Student: The target is a DUF1643 domain-containing protein from Cyanophyceae.

Target sequence: MSAAIAPDGLYRYSLTRVWDTDLPCIGFIMLNPSTADATKDDPTIRRCINFARNWGYGSIEVGNLFAYRATDWLVLRRVFDPVGCENDSYLMRMQQSVEKIVIGWGNYGSWQQRDKSVLGFLSQGQVLHCLGVTLQGQPRHPLYVRGGAVLIPYREPGVVGGGSWKIPANN

Starting binder: QSLEERNIDRVVEVHEEYEEILEKQGDDIAHKLYMAGLDYLEAGDYSDEELREFMKEKLAEFIAEQ

Tutor: All structures and effects here come from computed predictions of the interface, compared between designs, rather than from measurements.

Student: The first design mutates the binder with Gly26Ile and Leu38Ile. What happens?

Tutor: Gly26, in a loop, grazes target Tyr108, and Leu38, in helix 2, grazes target Pro43. Computed binding goes down sharply, so the start remains the running best. Ile26 gains nothing, Ile38 has no lasting contact, and the binder's Asp27 and Asp28 lose hydrogen bonds to the target. The loop may need glycine's flexibility to place them, though neither mutation is tested alone.

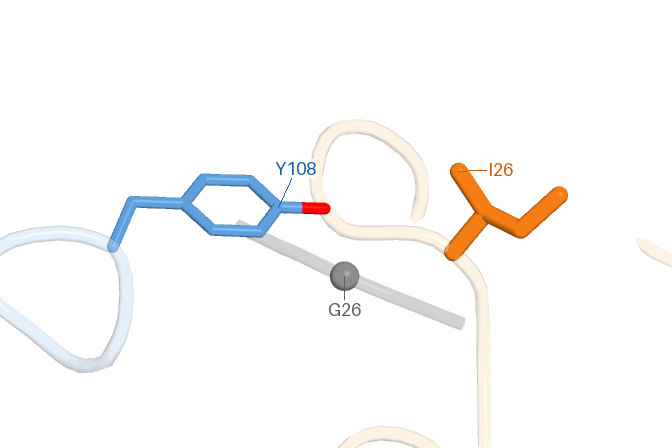
Gly26Ile beside target Tyr108, with the old side chain gray, the new one orange and target residues blue. Throughout, dashed lines are the polar contacts of just the one model drawn; only those that persist from model to model count as bonds in the text.

Student: What about Glu5Gln, in helix 1?

Tutor: Glu5 rests against target Asn50 and hydrogen-bonds to it. The mutation is predicted to be tolerated, without gain, and is not kept. Gln5 preserves those contacts and adds a hydrogen bond to target Arg47, suggesting that the negative charge is dispensable.

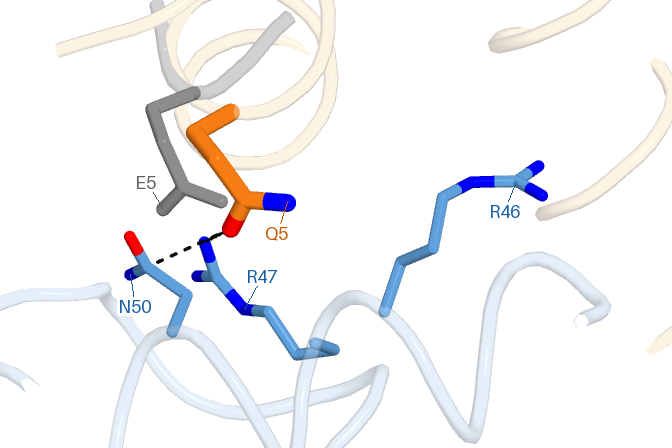
Glu5Gln with target Arg46, Arg47 and Asn50.

Student: And Glu23Tyr, further along that helix?

Tutor: Glu23 hydrogen-bonds to target Asn107 and Gln136 and lies against Leu135. Predicted affinity is lower. Tyr23 touches target Leu135 and Gln136 but makes none of the hydrogen bonds, and the ring's bulk probably cannot compensate.

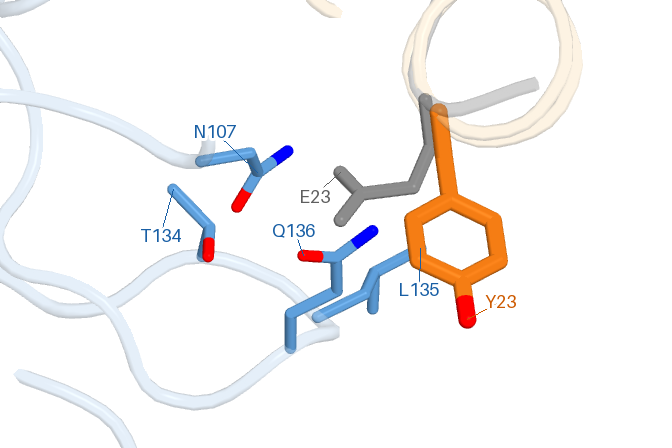
Glu23Tyr with target Asn107, Thr134, Leu135 and Gln136.

Student: How do His15Ile and Glu19Tyr fare together?

Tutor: In helix 1, His15 leans on target Tyr144, while Glu19 touches target Leu135 and forms a salt bridge with Arg140. Computed binding drops a long way. Ile15 has no steady partner, and Tyr19 trades the salt bridge for contact with target Arg140 and a hydrogen bond to the Tyr144 backbone. Losing either the charge pair or the histidine contact could be responsible.

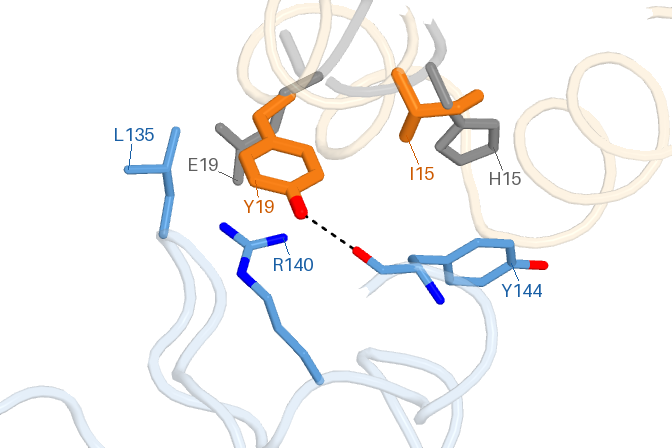
His15Ile and Glu19Tyr with target Leu135, Arg140 and Tyr144.

Student: What do Asp27Arg and Ala30Glu do in helix 2?

Tutor: Asp27 sits against target Asn107 and Tyr108, hydrogen-bonding to their backbone, and Ala30 just reaches target Tyr144. The pair is predicted to be advantageous, and this becomes the running best. Arg27 lies against target Leu31, Trp73 and Tyr108 and hydrogen-bonds to Asn32, while Glu30 settles on target Tyr144. Binder Asp28 leaves target Tyr108 and approaches the like-charged Asp72. The longer side chains may help by covering more surface, but the credit cannot be divided.

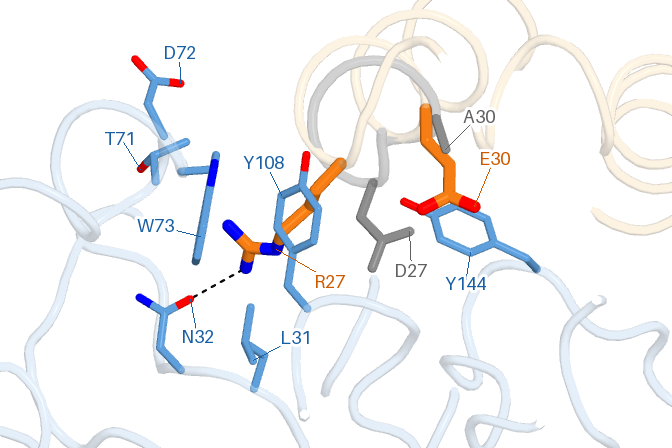
Asp27Arg and Ala30Glu with target residues including Leu31, Asn32, Trp73, Tyr108 and Tyr144.

Student: What about Asp9Tyr with His31Asp?

Tutor: Asp9, in helix 1, forms a salt bridge with target Arg47 and a hydrogen bond to the Gly147 backbone. Binder His31, in helix 2, skims target Leu143 and Tyr144. This design is predicted to be severely damaging. The binder cannot be placed reliably, so there are no new contacts to read. Removing Asp9's polar links is one plausible cause, though Asp31 may contribute.

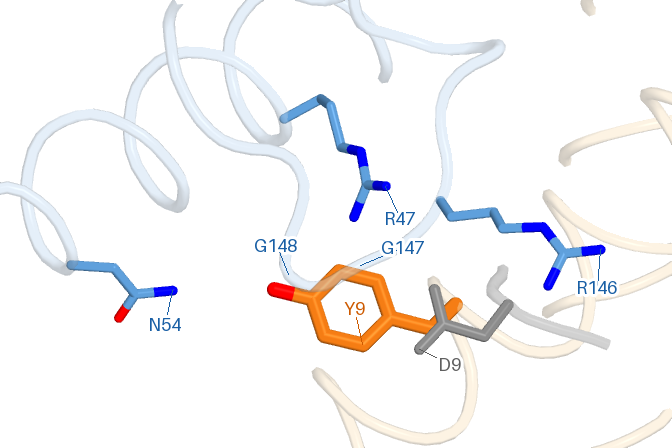
Asp9Tyr with target Arg47, Asn54, Arg146, Gly147 and Gly148.

Student: And Tyr34Phe alone?

Tutor: Tyr34, in helix 2, rests on target Leu143 and Tyr144. Computed binding goes up, and Phe34 joins the running best. It keeps both partners, and binder Leu38 now meets target Pro43. Only a hydroxyl is removed, so this hydrophobic patch probably prefers a fully nonpolar side chain.

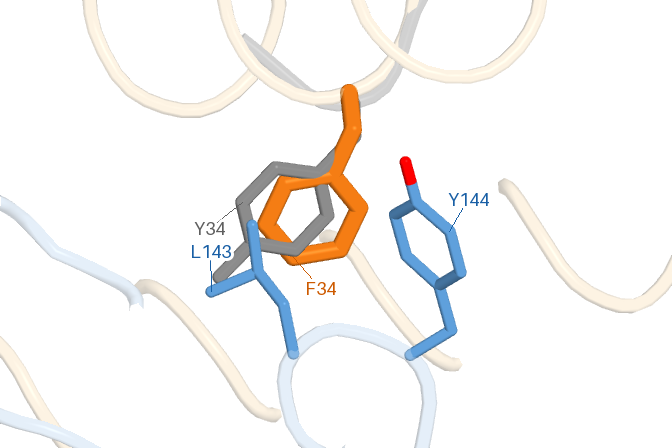
Tyr34Phe with target Leu143 and Tyr144.

Student: What does reversing a charge with Glu30Lys do?

Tutor: Glu30 lies against target Tyr144. Predicted affinity is about the same, so glutamate stays. Lys30 holds that contact and also reaches target Asn171, hydrogen-bonding to its backbone. Both side chains can offer a hydrocarbon stretch to the ring, which may matter more than charge.

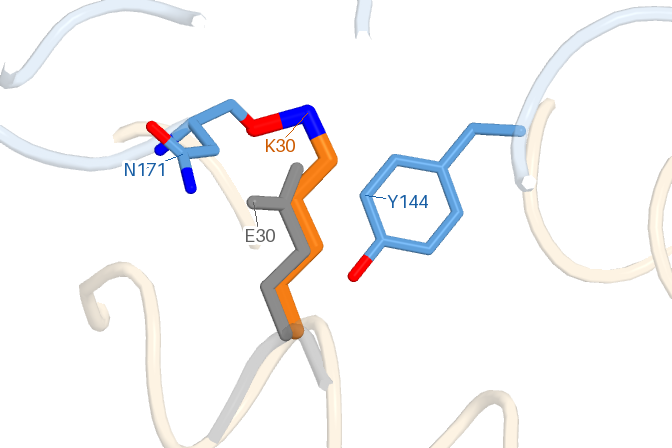
Glu30Lys with target Tyr144 and Asn171.

Student: How about Asp9His with Glu30Phe?

Tutor: Asp9 links to target Arg47 and Gly147, and Glu30 touches target Tyr144. Predicted affinity is far lower. Phe30 still meets Tyr144, but His9 only brushes target Arg146, and binder His15 and Met35 lose contacts too. The missing aspartate is again a likely cause, although the bulky Phe30 could share the blame.

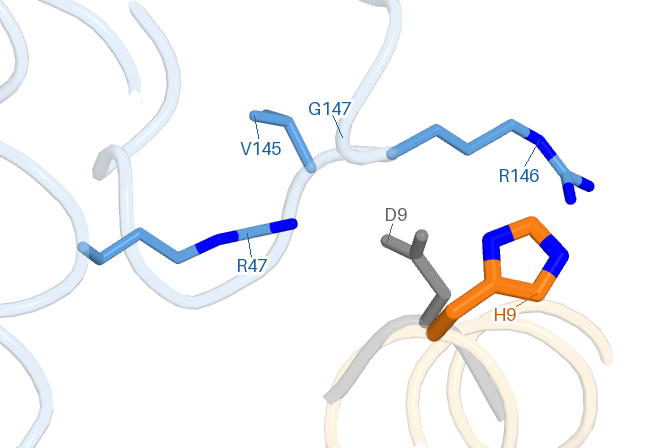
Asp9His with target Arg47, Val145, Arg146 and Gly147.

Student: What follows from Glu13Gln, in helix 1?

Tutor: Glu13 makes only glancing contact with target Arg146. Computed binding holds level, and the running best stands. Gln13 is just as peripheral, so there is probably little to gain or lose.

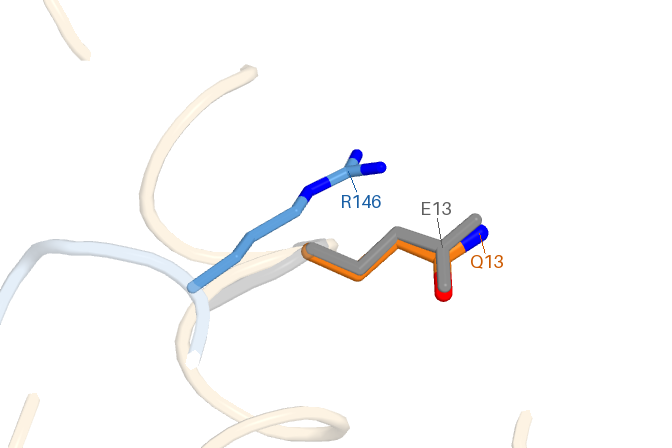
Glu13Gln beside target Arg146.

Student: Suppose Glu5Gln is combined with Arg27Asp?

Tutor: In the running best, Glu5 has a salt bridge to target Arg47 as well as its Asn50 contacts, and Arg27 touches target Leu31, Asn32, Trp73 and Tyr108. Predicted affinity is higher, and both mutations are carried forward. Gln5 lies against target Arg47 and Asn50, hydrogen-bonding to each. Asp27 recovers its bonds to the backbone of target Asn107 and Tyr108, while binder Asp28 leaves target Asp72 and bonds to Tyr108 again. Restoring that network and easing the repulsion may help. Glu5Gln alone is neutral in the starting binder, but its share in this setting is unknown.

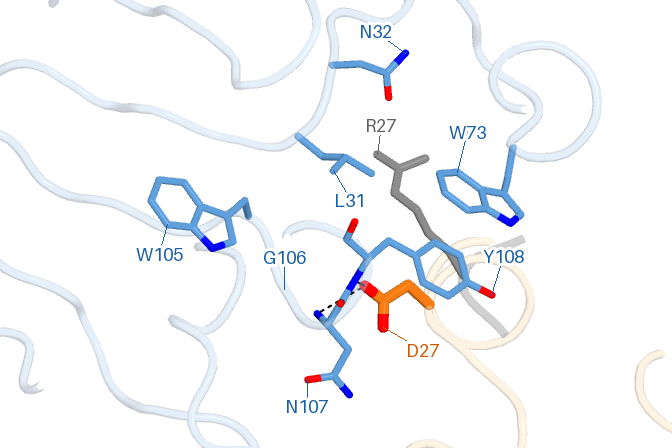
Arg27Asp with target residues including Asn32, Trp73, Asn107 and Tyr108.

Student: What happens with Gln5Arg and Glu19Met?

Tutor: Gln5 bonds to target Arg47 and Asn50, and Glu19 pairs with target Arg140 beside Leu135. Computed binding goes down. Arg5 retains only the hydrogen bond to Asn50, and Met19 hardly reaches its neighbors on the target. Each mutation makes the binder more positive near a target arginine, so either could be costly.

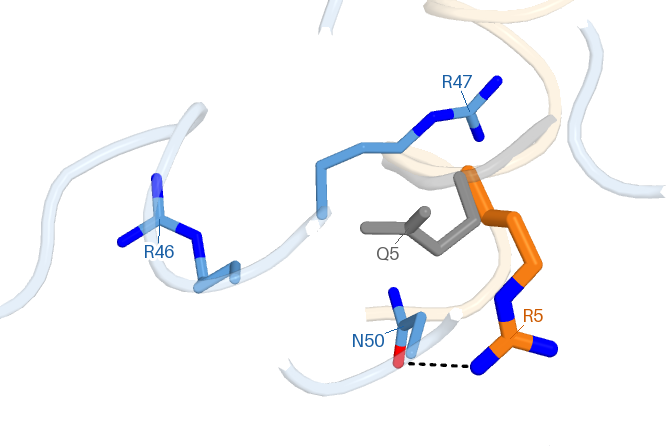
Gln5Arg with target Arg46, Arg47 and Asn50.

Student: And His15Pro with Glu23Phe?

Tutor: His15 contacts target Tyr144, while Glu23 engages target Asn107, Leu135 and Gln136. The combination is predicted to be very damaging. The binder's position is too uncertain to assign contacts. Proline tends to disrupt a helix, and phenylalanine cannot make glutamate's hydrogen bonds, so both are suspects.

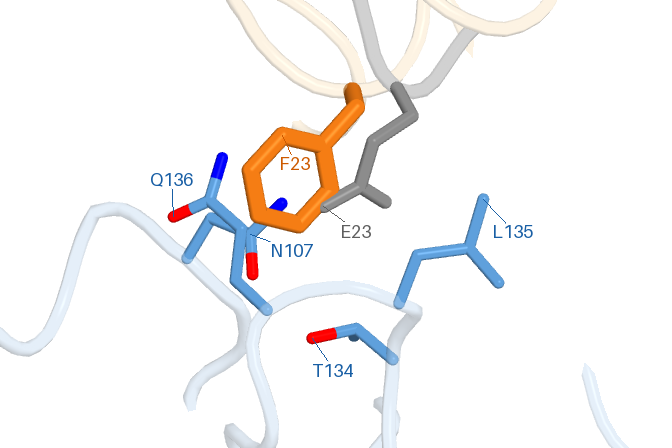
Glu23Phe, laid onto the earlier design's pose, with target Asn107, Thr134, Leu135 and Gln136.

Student: How does a design with Gln5Met and Glu30Lys compare?

Tutor: Gln5 hydrogen-bonds to target Arg47 and Asn50, and Glu30 rests on target Tyr144. There is little change in computed binding, and neither mutation is kept. Met5 lies along target Arg46, Arg47 and Asn50, and Lys30 stays on Tyr144. Close packing may stand in for the hydrogen bonds at position 5.

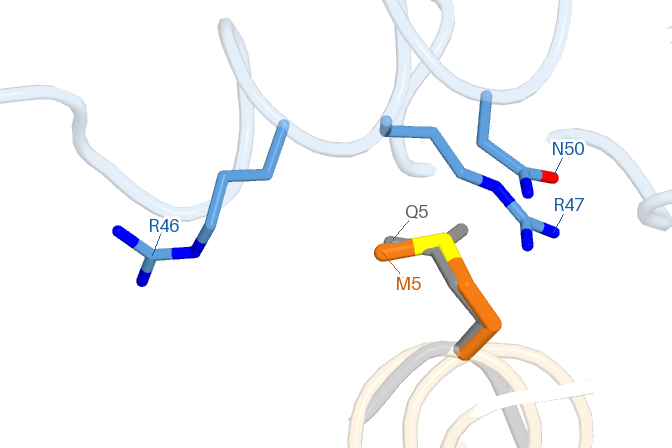
Gln5Met with target Arg46, Arg47 and Asn50.

Student: What does Phe34Ile do?

Tutor: Phe34 covers target Leu143 and Tyr144. Isoleucine is predicted to be tolerated, though it does not displace the running best. It reaches the same residues, so an aromatic ring seems unnecessary. Binder Leu38 loses target Pro43 at no evident cost.

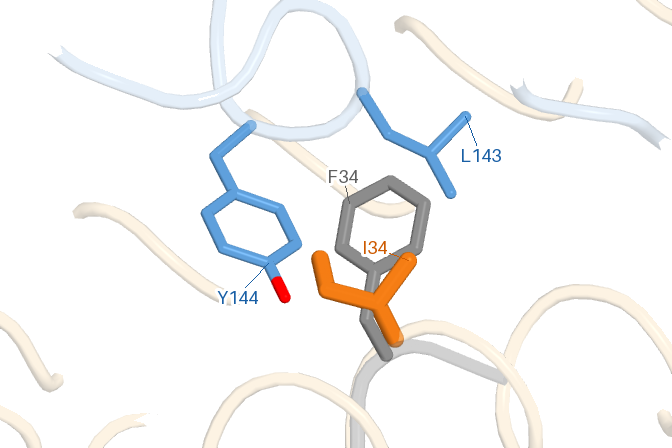
Phe34Ile with target Leu143 and Tyr144.

Student: What about Asp27Glu with Phe34Leu?

Tutor: Asp27 bonds to the backbone of target Asn107 and Tyr108, and Phe34 sits on target Leu143 and Tyr144. This design has lower predicted affinity. Leu34 keeps both partners. Glu27 adds contact with target Gly106 but loses the side-chain bond to the Tyr108 backbone, and binder Asp28 no longer lies against Tyr108. Since isoleucine is tolerated at 34, glutamate's extra length is the likelier cause, though it is not isolated.

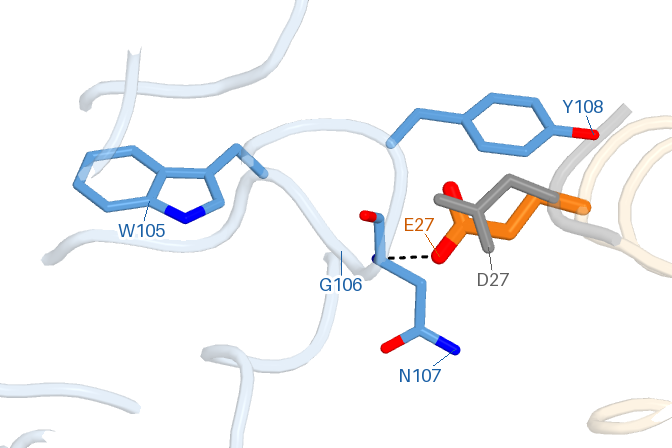
Asp27Glu with target Trp105, Gly106, Asn107 and Tyr108.

Student: And His15Met with Phe34Met?

Tutor: His15 and Phe34 both touch target Tyr144, and Phe34 also meets Leu143. Computed binding is essentially unchanged, so the running best stays. The methionines preserve these contacts. A flexible methionine at 15 may reach the target ring where the shorter, branched isoleucine does not.

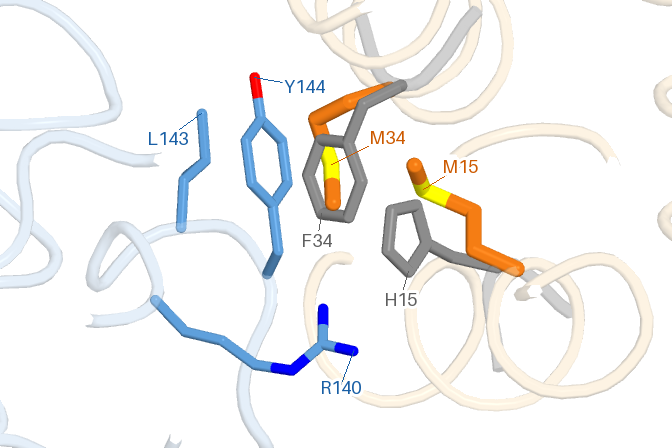
His15Met and Phe34Met with target Arg140, Leu143 and Tyr144.

Student: What is the effect of Glu16Ala, in helix 1?

Tutor: Glu16 forms a salt bridge with target Arg146. Predicted affinity hardly moves, and the mutation is not adopted. Ala16 has no persistent target contact. The lost bridge apparently adds little, perhaps because water competes for both charges, but the contacts alone don't explain it.

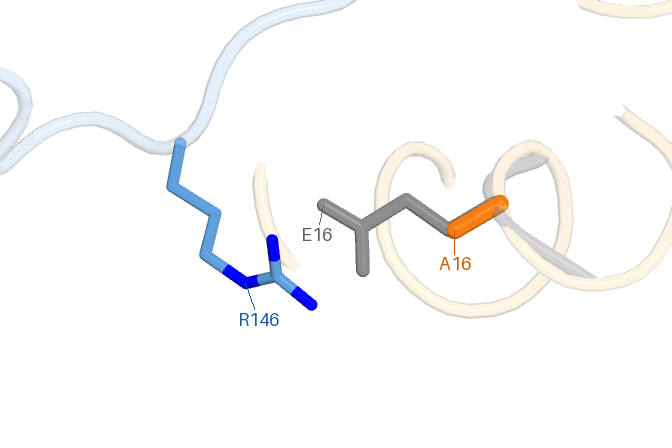
Glu16Ala beside target Arg146.

Student: How about Asp28Ser with Phe34Met?

Tutor: Asp28, in helix 2, touches target Trp73 and Tyr108 and hydrogen-bonds to the latter, while Phe34 lies on target Leu143 and Tyr144. The pair is predicted to be tolerated, with no gain, and is left out. Ser28 loses Trp73 but stays against Tyr108, bonding through its own backbone, and Met34 keeps both partners. Position 28 therefore seems not to require a charge.

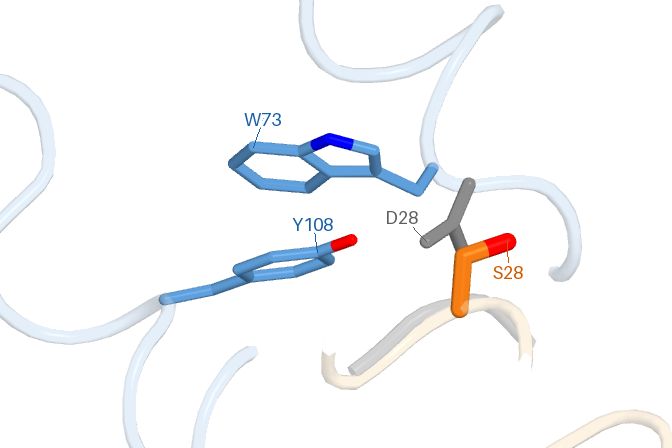
Asp28Ser with target Trp73 and Tyr108.

Student: Which design is best overall?

Tutor: The one carrying Glu5Gln, Ala30Glu and Tyr34Phe, with position 27 back at its original aspartate. Its predicted affinity is far higher than the start's, and its interface is modelled with confidence.

Final binder: QSLEQRNIDRVVEVHEEYEEILEKQGDDIEHKLFMAGLDYLEAGDYSDEELREFMKEKLAEFIAEQ

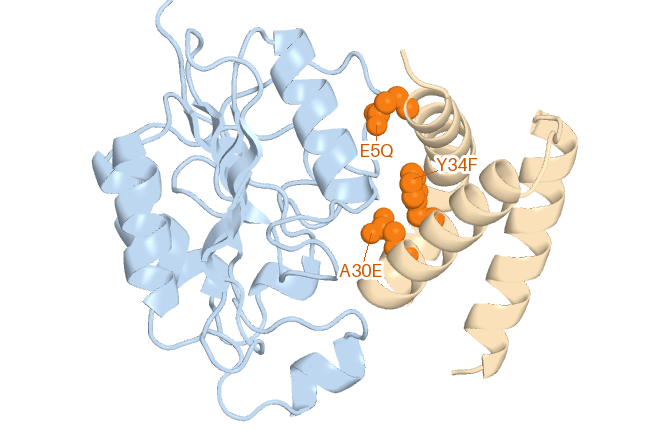
The whole final complex, with the target pale blue, the binder pale orange and side chains that differ from the start as orange spheres.

Student: So what does this target want from a binder?

Tutor: Along helix 1, the predictions favor acidic side chains with specific partners: Asp9 for target Arg47 and Gly147, Glu19 for target Arg140, and Glu23 for target Asn107 and Gln136. Only Glu23 is tested alone among these. Not every charge matters, since position 16 accepts alanine and position 5 takes glutamine or methionine. Binder Glu4, Ile8 and Val12 also contact the target but are untested.

Around target Leu143 and Tyr144, the predictions favor a nonpolar residue at binder position 34, such as phenylalanine, isoleucine or methionine. They also favor side chains that reach the tyrosine ring: histidine or methionine at 15, and glutamate or lysine at 30. At 27, the short aspartate appears to suit the backbone of target Asn107 and Tyr108.

They argue against aromatic rings at binder positions 9, 19 and 23. On the weaker evidence of paired mutations, they also suggest avoiding arginine at 5, methionine at 19, glutamate at 27, isoleucine or proline at 15, and a bulky replacement for the loop's Gly26.